The target is the Stage 0 sporulation protein A homolog from Eubacteriales, possibly a single domain of it.

Target sequence: MKKILLIDDNDTYTWCLQKYLQHRGYPVKTACTLKEARAAIQEEIPLVVCCDLDLPDGSGMDFLDEVRATDKEMPFILASCHDKDDYEQEAKRRGVTLCMDKMKGLLLQDKLVEYAYRQLSGEKKKTLTGRGFRALSCITD

Starting nanobody, numbered sequentially along the chain: QVQLVETGGGLVQPGGSLRLSCTASGFTFSEYAMTWYRQAPGKQRELVAVIYSGIDLGNYTDSVRGRFTISRDNTKNMVYLQMNSLKPEDTAVYYCNVLGSSSWGQGTQVTVSS

Co-folded model of the target and the binder:
């Protein structure tokens, strides 16, 4: 199963969010830098990307550009402790899926699960169309 | 203006128990994952436990797993840390916080000593 990719250099925050997502049944890959994030995407296309705005080796905004150069549809969430008013309009111009406040953890964790579920449901619809119906417990209306 | 007030610390013998409390205000408490951290003298602050919102789930670092229990009461805006089988290495100032926040309260001192 494709993984949720968490890109954040805060080890404690990442650990906590990873444990939540794993509990919800989603495998997680983590990256502490953009260099690691690029390697992770080259290895496997993620289910959802959650990227901190500020990384040790660059901006999550620039990484958004890199992803959007080849994938217009991948769910890409920018998460930051910065006020959204400071960066959200620019991120929208670059094709971000959603901007979230890292401190509002419930909302971010729920959105990650929501987009991961939507991606799996889209893959399931392709499977049902080409291969017949299989019941999945993760489908919601 | 997020406010977090930790209480319940004290002096206890090894093998003893304490229950820490954290009163939260200034935000919609039920929507946030809450944490306990601790800081021993001369060491960096470290995560102890997290309790998520929306589900009955807590997670713990290995050093406290099986001995500590994090819980919350959304009707009182409270987070708790039940600490059992305390060891001298649990001596620290304990802090609660919102997951992802870098703003810290005063904490509460826990001392485990014969």
């Amino acid at each position: 199963m494709k993984k949720i990719l968490l890109i954040d250099d805060n080890d404690t925050y990442t650990w906590c969010l990873q444990k939540y997502l794993q509990h919800r049944g989603y495998p997680v890959k983590t990256a502490c830098t953009l260099k690691e994030a690029r390697a992770a995407i080259q290895e496997e296309i993620p289910l959802v990307v959650c990227c901190d705005l500020d990384l040790p080796d660059g901006s999550g905004m620039d990484f958004l550009d890199e992803v959007r150069a080849t994938d217009k549809e991948m769910p890409f969430i920018l998460a930051s402790c910065h006020d959204k008013d400071d960066y959200e309009q620019e991120a929208k111009r670059r094709g971000v899926t959603l901007c979230m406040d890292k401190m509002k953890g419930l909302l971010l964790q729920d959105k990650l699960v929501e987009y991961a579920y939507r991606q799996l449901s889209g893959e399931k619809k392709k499977t049902l169309t080409g291969r017949g119906f299989r019941a999945l417990s993760c489908i919601t209306d | 203006q997020v406010q977090l007030v930790e209480t319940g610390g004290g002096l206890v013998q090894p093998g003893g128990s304490l229950r820490l409390s954290c009163t939260a205000s200034g935000f919609t408490f039920s929507e946030y994952a809450m944490t306990w951290y601790r800081q021993a003298p001369g060491k960096q602050r470290e995560l102890v436990a997290v309790i998520y919102s929306g589900i009955d789930l807590g997670n713990y670092t290995d050093s406290v797993r099986g001995r500590f229990t994090i819980s919350r009461d959304n009707t009182k805006n409270m987070v708790y840390l039940q600490m059992n089988s305390l060891k001298p290495e649990d001596t620290a100032v304990y802090y609660c916080n919102v997951l992802g926040s870098s703003s810290w309260g005063q904490g509460t001192q826990v001392t485990v000593s014969s």

All structures and changes in binding described here come from computation, not from measurement.

## Step 1: Ser53Met/Leu57Ala

The modeled complex suggests that Ser53Met/Leu57Ala greatly loosens binding relative to the starting design, the first template. In that design's CDR2, Ser53 rests against the target's Leu106 and hydrogen-bonds through its backbone to Gln109, while Leu57 meets the target's His23. The variant has no reliable placement, and either swap could be responsible.

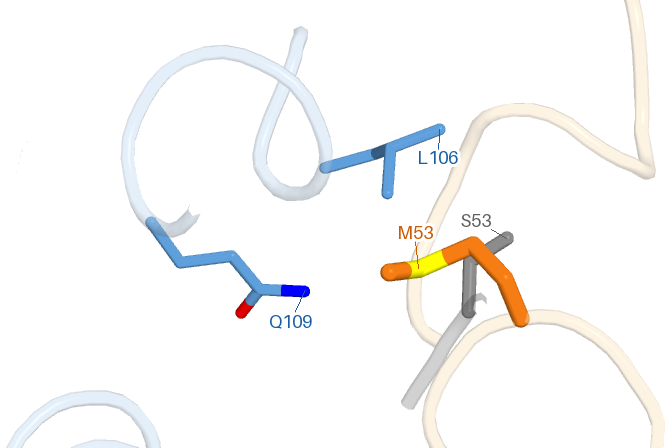
Ser53Met is shown beside the target's Leu106 and Gln109, with the old side chain gray, the new one orange and target residues blue. In every panel, a dashed line is a polar contact in that particular model; the text follows the consensus of the predictions, so the two can differ.

## Step 2: Leu57Tyr/Gly100Leu

Leu57Tyr/Gly100Leu leaves the predicted hold on the target tighter than the template's. Tyr57 keeps the contact with the target's His23, now through an aromatic ring. In CDR3, Gly100 only grazes the target, whereas leucine lies against its Tyr13, Lys102 and Met103. This step cannot apportion the gain, and both swaps enter the template.

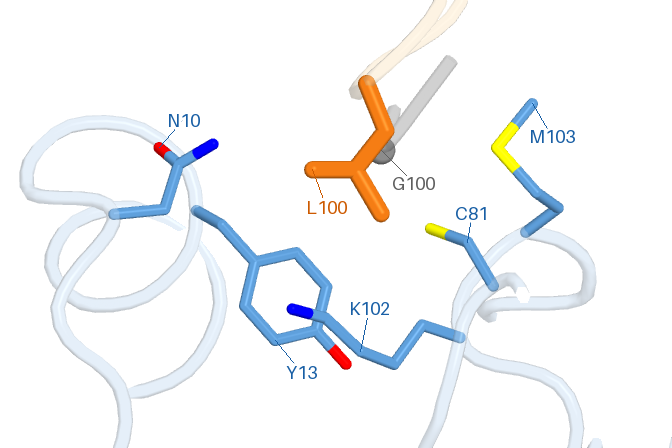
Gly100Leu is shown with the target's Tyr13, Lys102 and Met103.

## Step 3: Asn59Gly

With Asn59Gly, predicted binding deteriorates sharply, and the template stands. Asn59 of CDR2 lies against the target's helical residues Trp15 and Lys19. Glycine removes that side chain and frees the backbone, and either effect may explain why no dependable complex emerges.

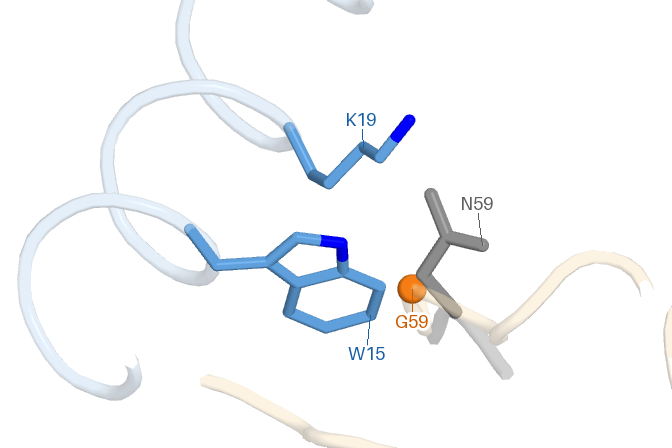
Asn59Gly is shown near the target's Trp15 and Lys19.

## Step 4: Tyr57His

Carrying Tyr57His, the binder is predicted to be severely impaired relative to the template, and the swap is dropped. The modeled arrangement becomes uncertain. Histidine is smaller and more polar than tyrosine, so an aromatic ring alone seems insufficient opposite the target's His23.

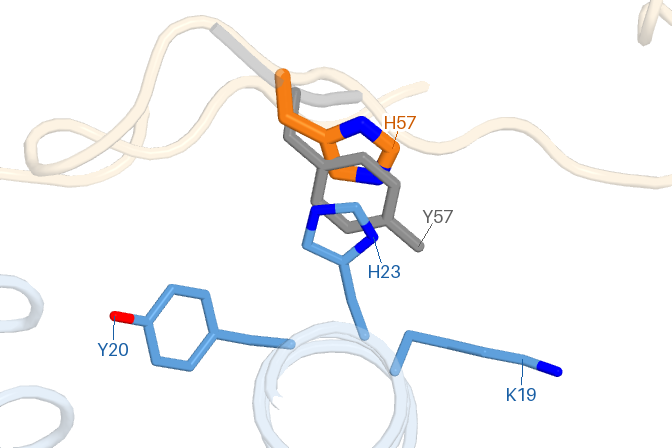
Tyr57His is shown with the target's Lys19, Tyr20 and His23.

## Step 5: Gly54Met/Leu99Met

In predicted binding, Gly54Met/Leu99Met is a setback from the template, which is retained. Met54 turns a glancing contact with the target's Leu106 into a fuller one, and Met99 covers the target's Tyr13 and Cys16 as leucine does. However, the binder's Tyr32 loses the target's Met103 and Lys104, which may outweigh the added packing.

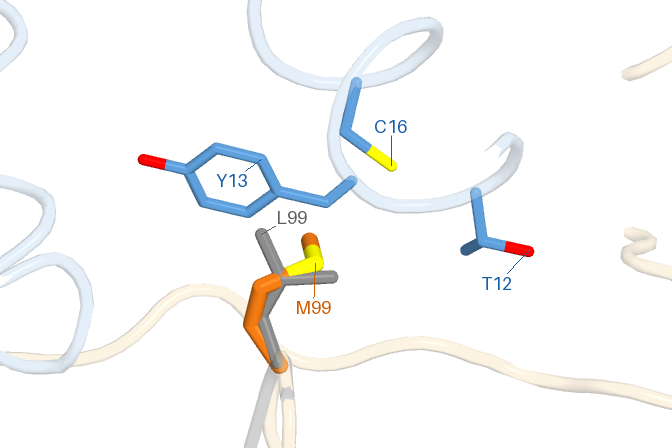
Leu99Met is shown with the target's Thr12, Tyr13 and Cys16.

## Step 6: Tyr52Leu

Modeling suggests that Tyr52Leu weakens binding greatly, so the template keeps tyrosine. Tyr52 of CDR2 sits against the target's Cys16 and Tyr20 and hydrogen-bonds to the Cys16 backbone. Leucine, shorter and without a hydroxyl, reaches only Tyr20, and the binder's framework Tyr37 also leaves the target's Thr12. Losing the anchor at Cys16 is a likely cause.

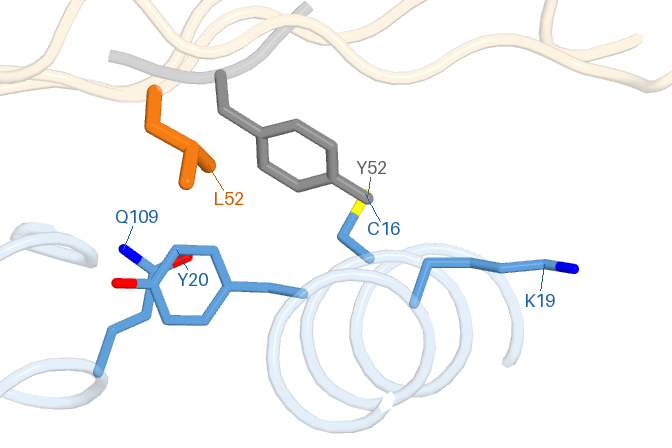
Tyr52Leu is shown with the target's Cys16 and Tyr20.

## Step 7: Tyr57Asn

Tyr57Asn leaves the computed hold far looser than the template's and is discarded. No convincing complex forms. A short amide presumably offers too little nonpolar surface to replace the ring against the target's His23.

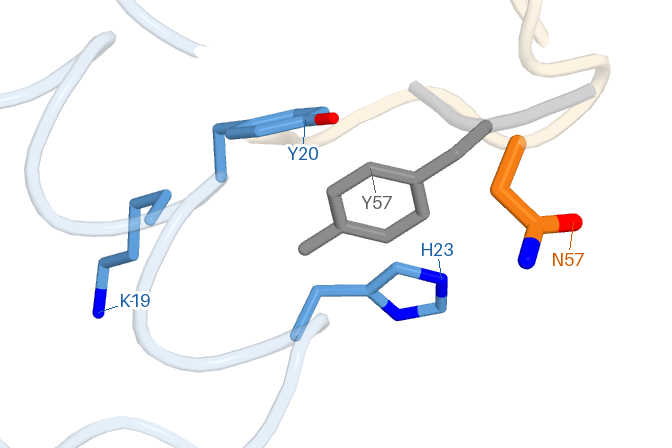
Tyr57Asn is shown near the target's Tyr20 and His23.

## Step 8: Tyr32Asp/Leu100Asn

For Tyr32Asp/Leu100Asn, predicted binding falls steeply, and neither swap is kept. In the template, Tyr32 of CDR1 covers the target's Met103 and Lys104, and Leu100 meets the same loop and Tyr13. Both become small and polar, and the binder cannot be placed with assurance. Their separate costs are unresolved here.

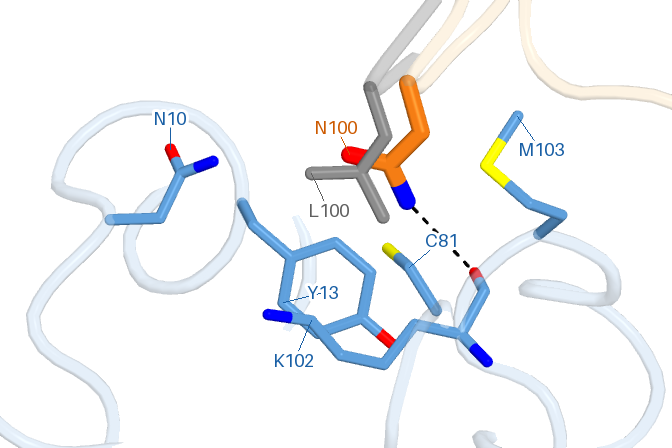
Leu100Asn is shown with the target's Tyr13, Lys102 and Met103.

## Step 9: Tyr32Glu

Carrying Tyr32Glu alone, the binder is expected to bind much more weakly than the template, which stays. Glutamate might in principle pair with the target's Lys104, yet no trustworthy complex results. The target's loop here appears to favor a broad ring over a negative charge.

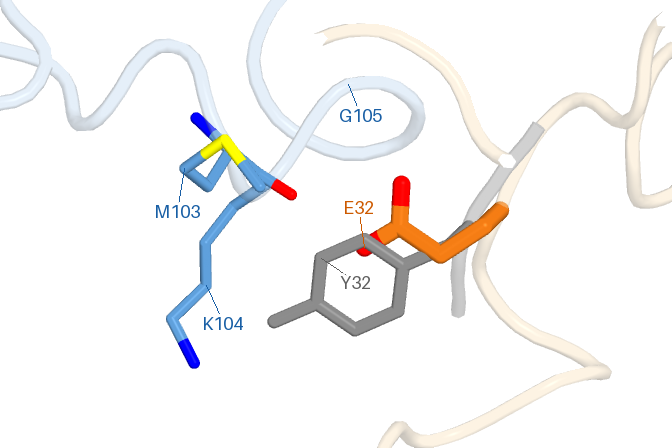
Tyr32Glu is shown beside the target's Met103, Lys104 and Gly105.

## Step 10: Glu31Asp/Gly54Phe

In computed binding, Glu31Asp/Gly54Phe falls behind the template and is set aside. Asp31, like the glutamate, only brushes the target. Phe54 settles against the target's Leu106, and the binder's Tyr52 gains contact with the target's Gln109, so the contacts do not explain the loss. Both bulky replacements of Gly54 accompany a decline, although neither is tested alone.

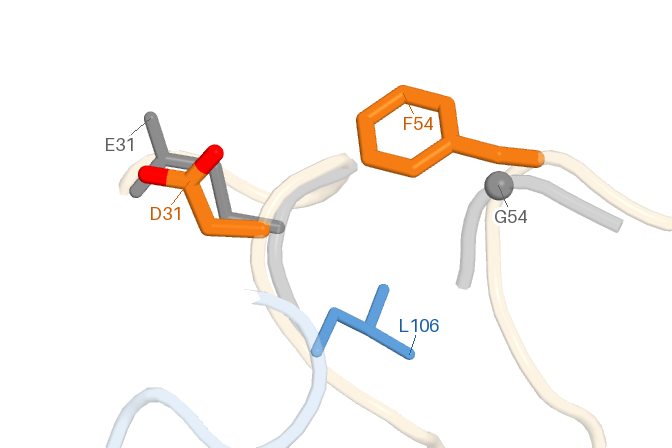
Glu31Asp/Gly54Phe is shown with the target's Leu106.

## Step 11: Tyr52Trp

The model suggests that Tyr52Trp loosens binding relative to the template, and it is not adopted. The larger ring keeps the target's Cys16 and Tyr20 and adds Leu17, Gly105 and Gln109, while the binder's Glu31 gains a salt bridge to the target's Lys104. As with leucine, however, the hydrogen bond to Cys16 disappears and the binder's Tyr37 leaves the target's Thr12. Wider contact apparently compensates only in part.

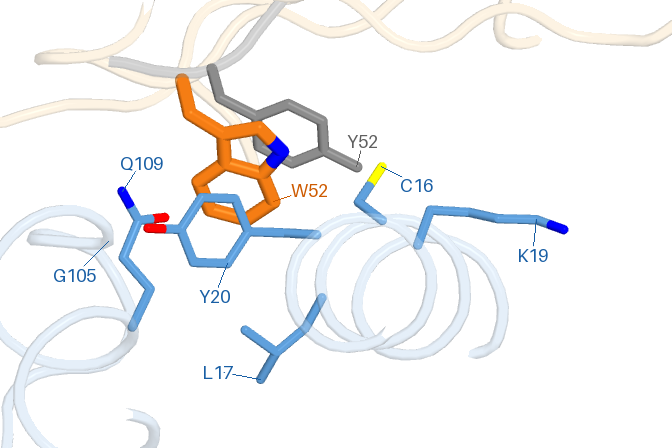
Tyr52Trp is shown among the target's Cys16, Leu17, Tyr20, Gly105 and Gln109.

## Step 12: Gly58Ala/Leu100Gly

Gly58Ala/Leu100Gly leaves the predicted hold about as it was, and the template is unchanged. Position 58 of CDR2 makes no lasting contact either way, and Gly100 gives up the leucine's packing. The binder's Ser101 gains the target's Met103, while Asn59 loses the target's Lys19. Leu100 thus looks dispensable, pointing tentatively to Tyr57 as the source of the gain in step 2.

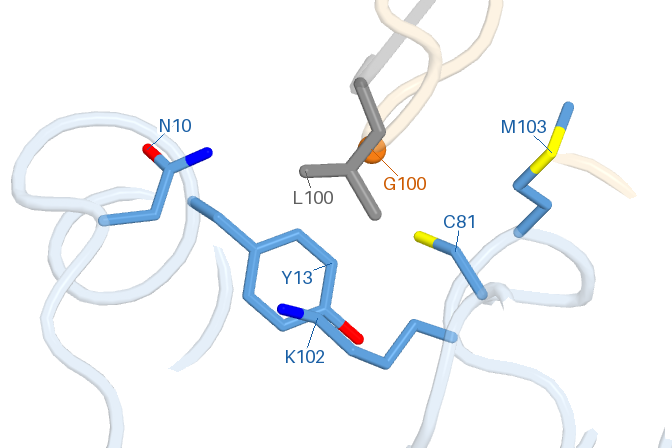
Leu100Gly is shown with the target's Tyr13, Cys81 and Met103.

## Step 13: Tyr57Ser

With Tyr57Ser, modeled binding deteriorates greatly, and the template keeps Tyr57. The complex is again poorly defined. Serine retains a hydroxyl but little bulk, supporting the inference that nonpolar surface matters against the target's His23.

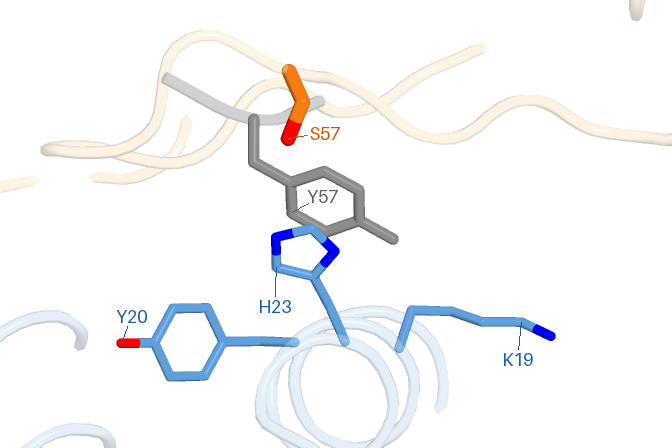
Tyr57Ser is shown beside the target's Lys19, Tyr20 and His23.

## Step 14: Ser53Ala/Ser101Trp

Carrying Ser53Ala/Ser101Trp, the binder is improved in predicted binding and becomes the template. Ala53 exchanges a backbone hydrogen bond to the target's Gln109 for nonpolar contact with Leu106. In CDR3, Ser101 merely skims the target's Met103, whereas tryptophan lies against it and hydrogen-bonds to its backbone. The binder's Tyr32 shifts from the target's Met103 to Gly105. Both swaps plausibly suit their hydrophobic neighbors, but neither is isolated.

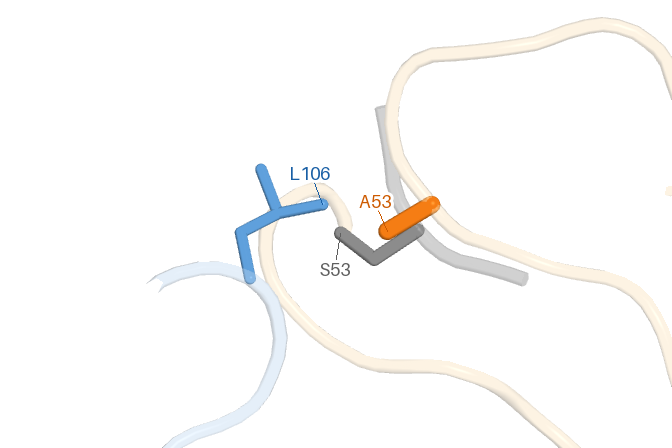
Ser53Ala is shown next to the target's Leu106.

## Step 15: Tyr52Trp/Tyr57Trp

In predicted binding, Tyr52Trp/Tyr57Trp is a large retreat from the template and is rejected. Trp52 again spreads widely without the hydrogen bond to the target's Cys16. Trp57 contacts the target's Lys19, Tyr20 and His23, hydrogen-bonding to the histidine. In CDR1, Glu31 loses its backbone hydrogen bond to the target's Leu106, and Tyr32 moves from the target's Gly105 back to Met103. The paired large rings may shift the binder's seating, though the share due to Trp57 is unknown.

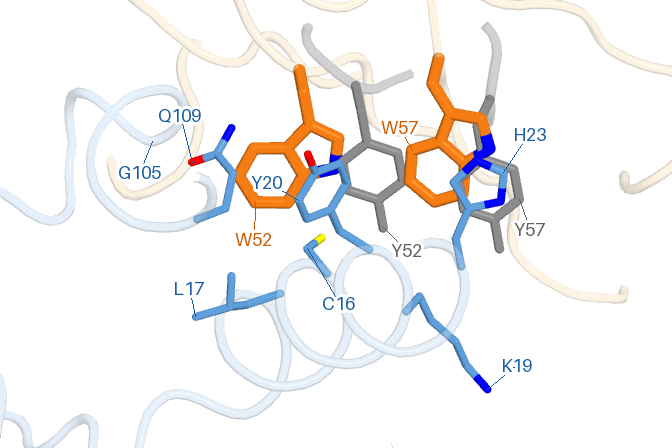
Tyr52Trp/Tyr57Trp is shown with the target's Cys16, Lys19, Tyr20, His23 and Gln109.

## Step 16: Ala33Asn

The modeled complex suggests that Ala33Asn tightens binding, and the swap joins the template. Ala33 of CDR1 has no persistent partner, whereas asparagine hydrogen-bonds to the target's Gln109. The neighboring Tyr32 trades the target's Gly105 for Met103. Because amides both donate and accept hydrogen bonds, asparagine complements glutamine well, which probably underlies the gain.

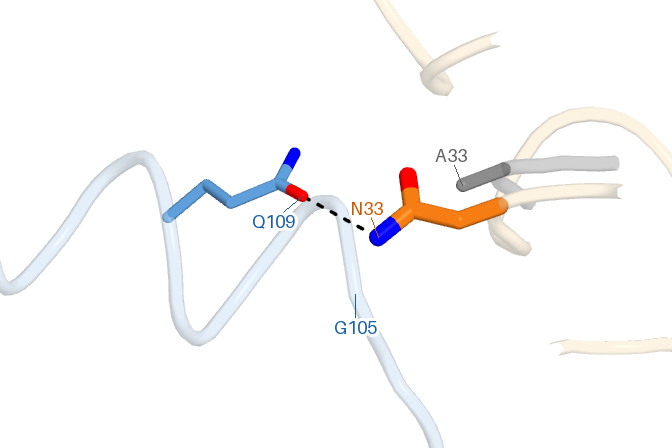
Ala33Asn is shown with the target's Gly105 and Gln109.

## Step 17: Ile55Val

Ile55Val leaves the computed hold essentially unchanged, so the template keeps isoleucine. Both branched side chains rest on the target's Tyr20, suggesting that this CDR2 contact does not need the extra carbon.

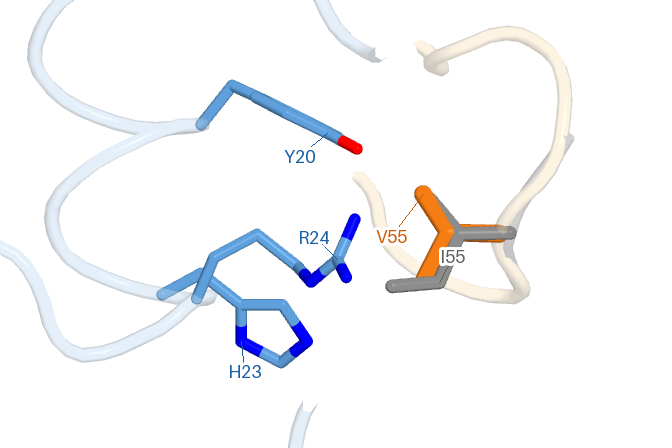
Ile55Val is shown near the target's Tyr20, His23 and Arg24.

## Step 18: Leu100Gly

With Leu100Gly alone, predicted binding persists at about the template's level, and leucine stays. Glycine only grazes the target's Tyr13 and Met103 and loses Lys102, while the binder's Glu31 gains a backbone hydrogen bond to the target's Gly105. As in step 12, the leucine's packing appears to bring little net benefit.

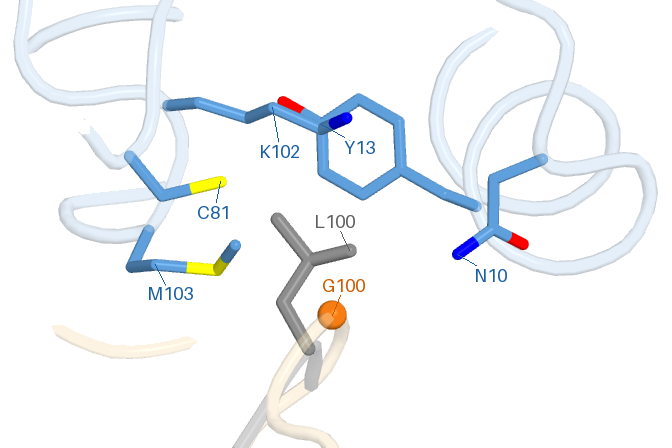
Leu100Gly is shown near the target's Tyr13, Lys102 and Met103.

## What the target asks of a binder

The best design is the template from step 16, carrying Ala33Asn/Ser53Ala/Leu57Tyr/Gly100Leu/Ser101Trp. It is predicted to bind far better than the start, with a confidently modeled interface.

Final sequence: QVQLVETGGGLVQPGGSLRLSCTASGFTFSEYNMTWYRQAPGKQRELVAVIYAGIDYGNYTDSVRGRFTISRDNTKNMVYLQMNSLKPEDTAVYYCNVLLWSSWGQGTQVTVSS

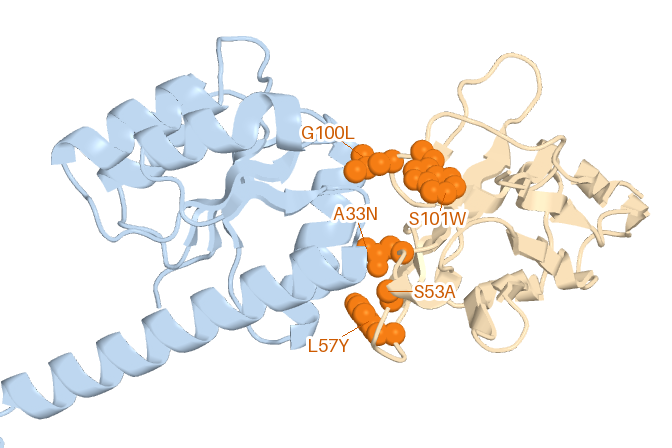
The final complex is shown with the target pale blue, the binder pale orange and side chains that differ from the start as orange spheres.

Along the target's helix from Thr12 to His23, the predictions favor tyrosine at binder position 52, combining ring contact with a hydrogen bond to the target's Cys16. They also favor a sizeable, largely nonpolar residue at 57, with tyrosine the best supported, and keeping Asn59 against the target's Trp15 and Lys19. The binder's Leu47, Val50 and Leu99 supply further hydrophobic contact, though none is varied alone.

From the target's Met103 to Gln109, the predictions favor the binder's Tyr32 ring, a hydrogen-bonding amide at 33, and small Ala53 together with large Trp101. Binder position 55 accepts isoleucine or valine, and 100 accepts leucine or glycine.

The predictions argue against acidic residues at 32, smaller polar residues at 57, glycine at 59, leucine or tryptophan at 52 and, less certainly, bulk at 54. Enlarging the contact surface does not by itself improve predicted binding, particularly when it costs an existing hydrogen bond.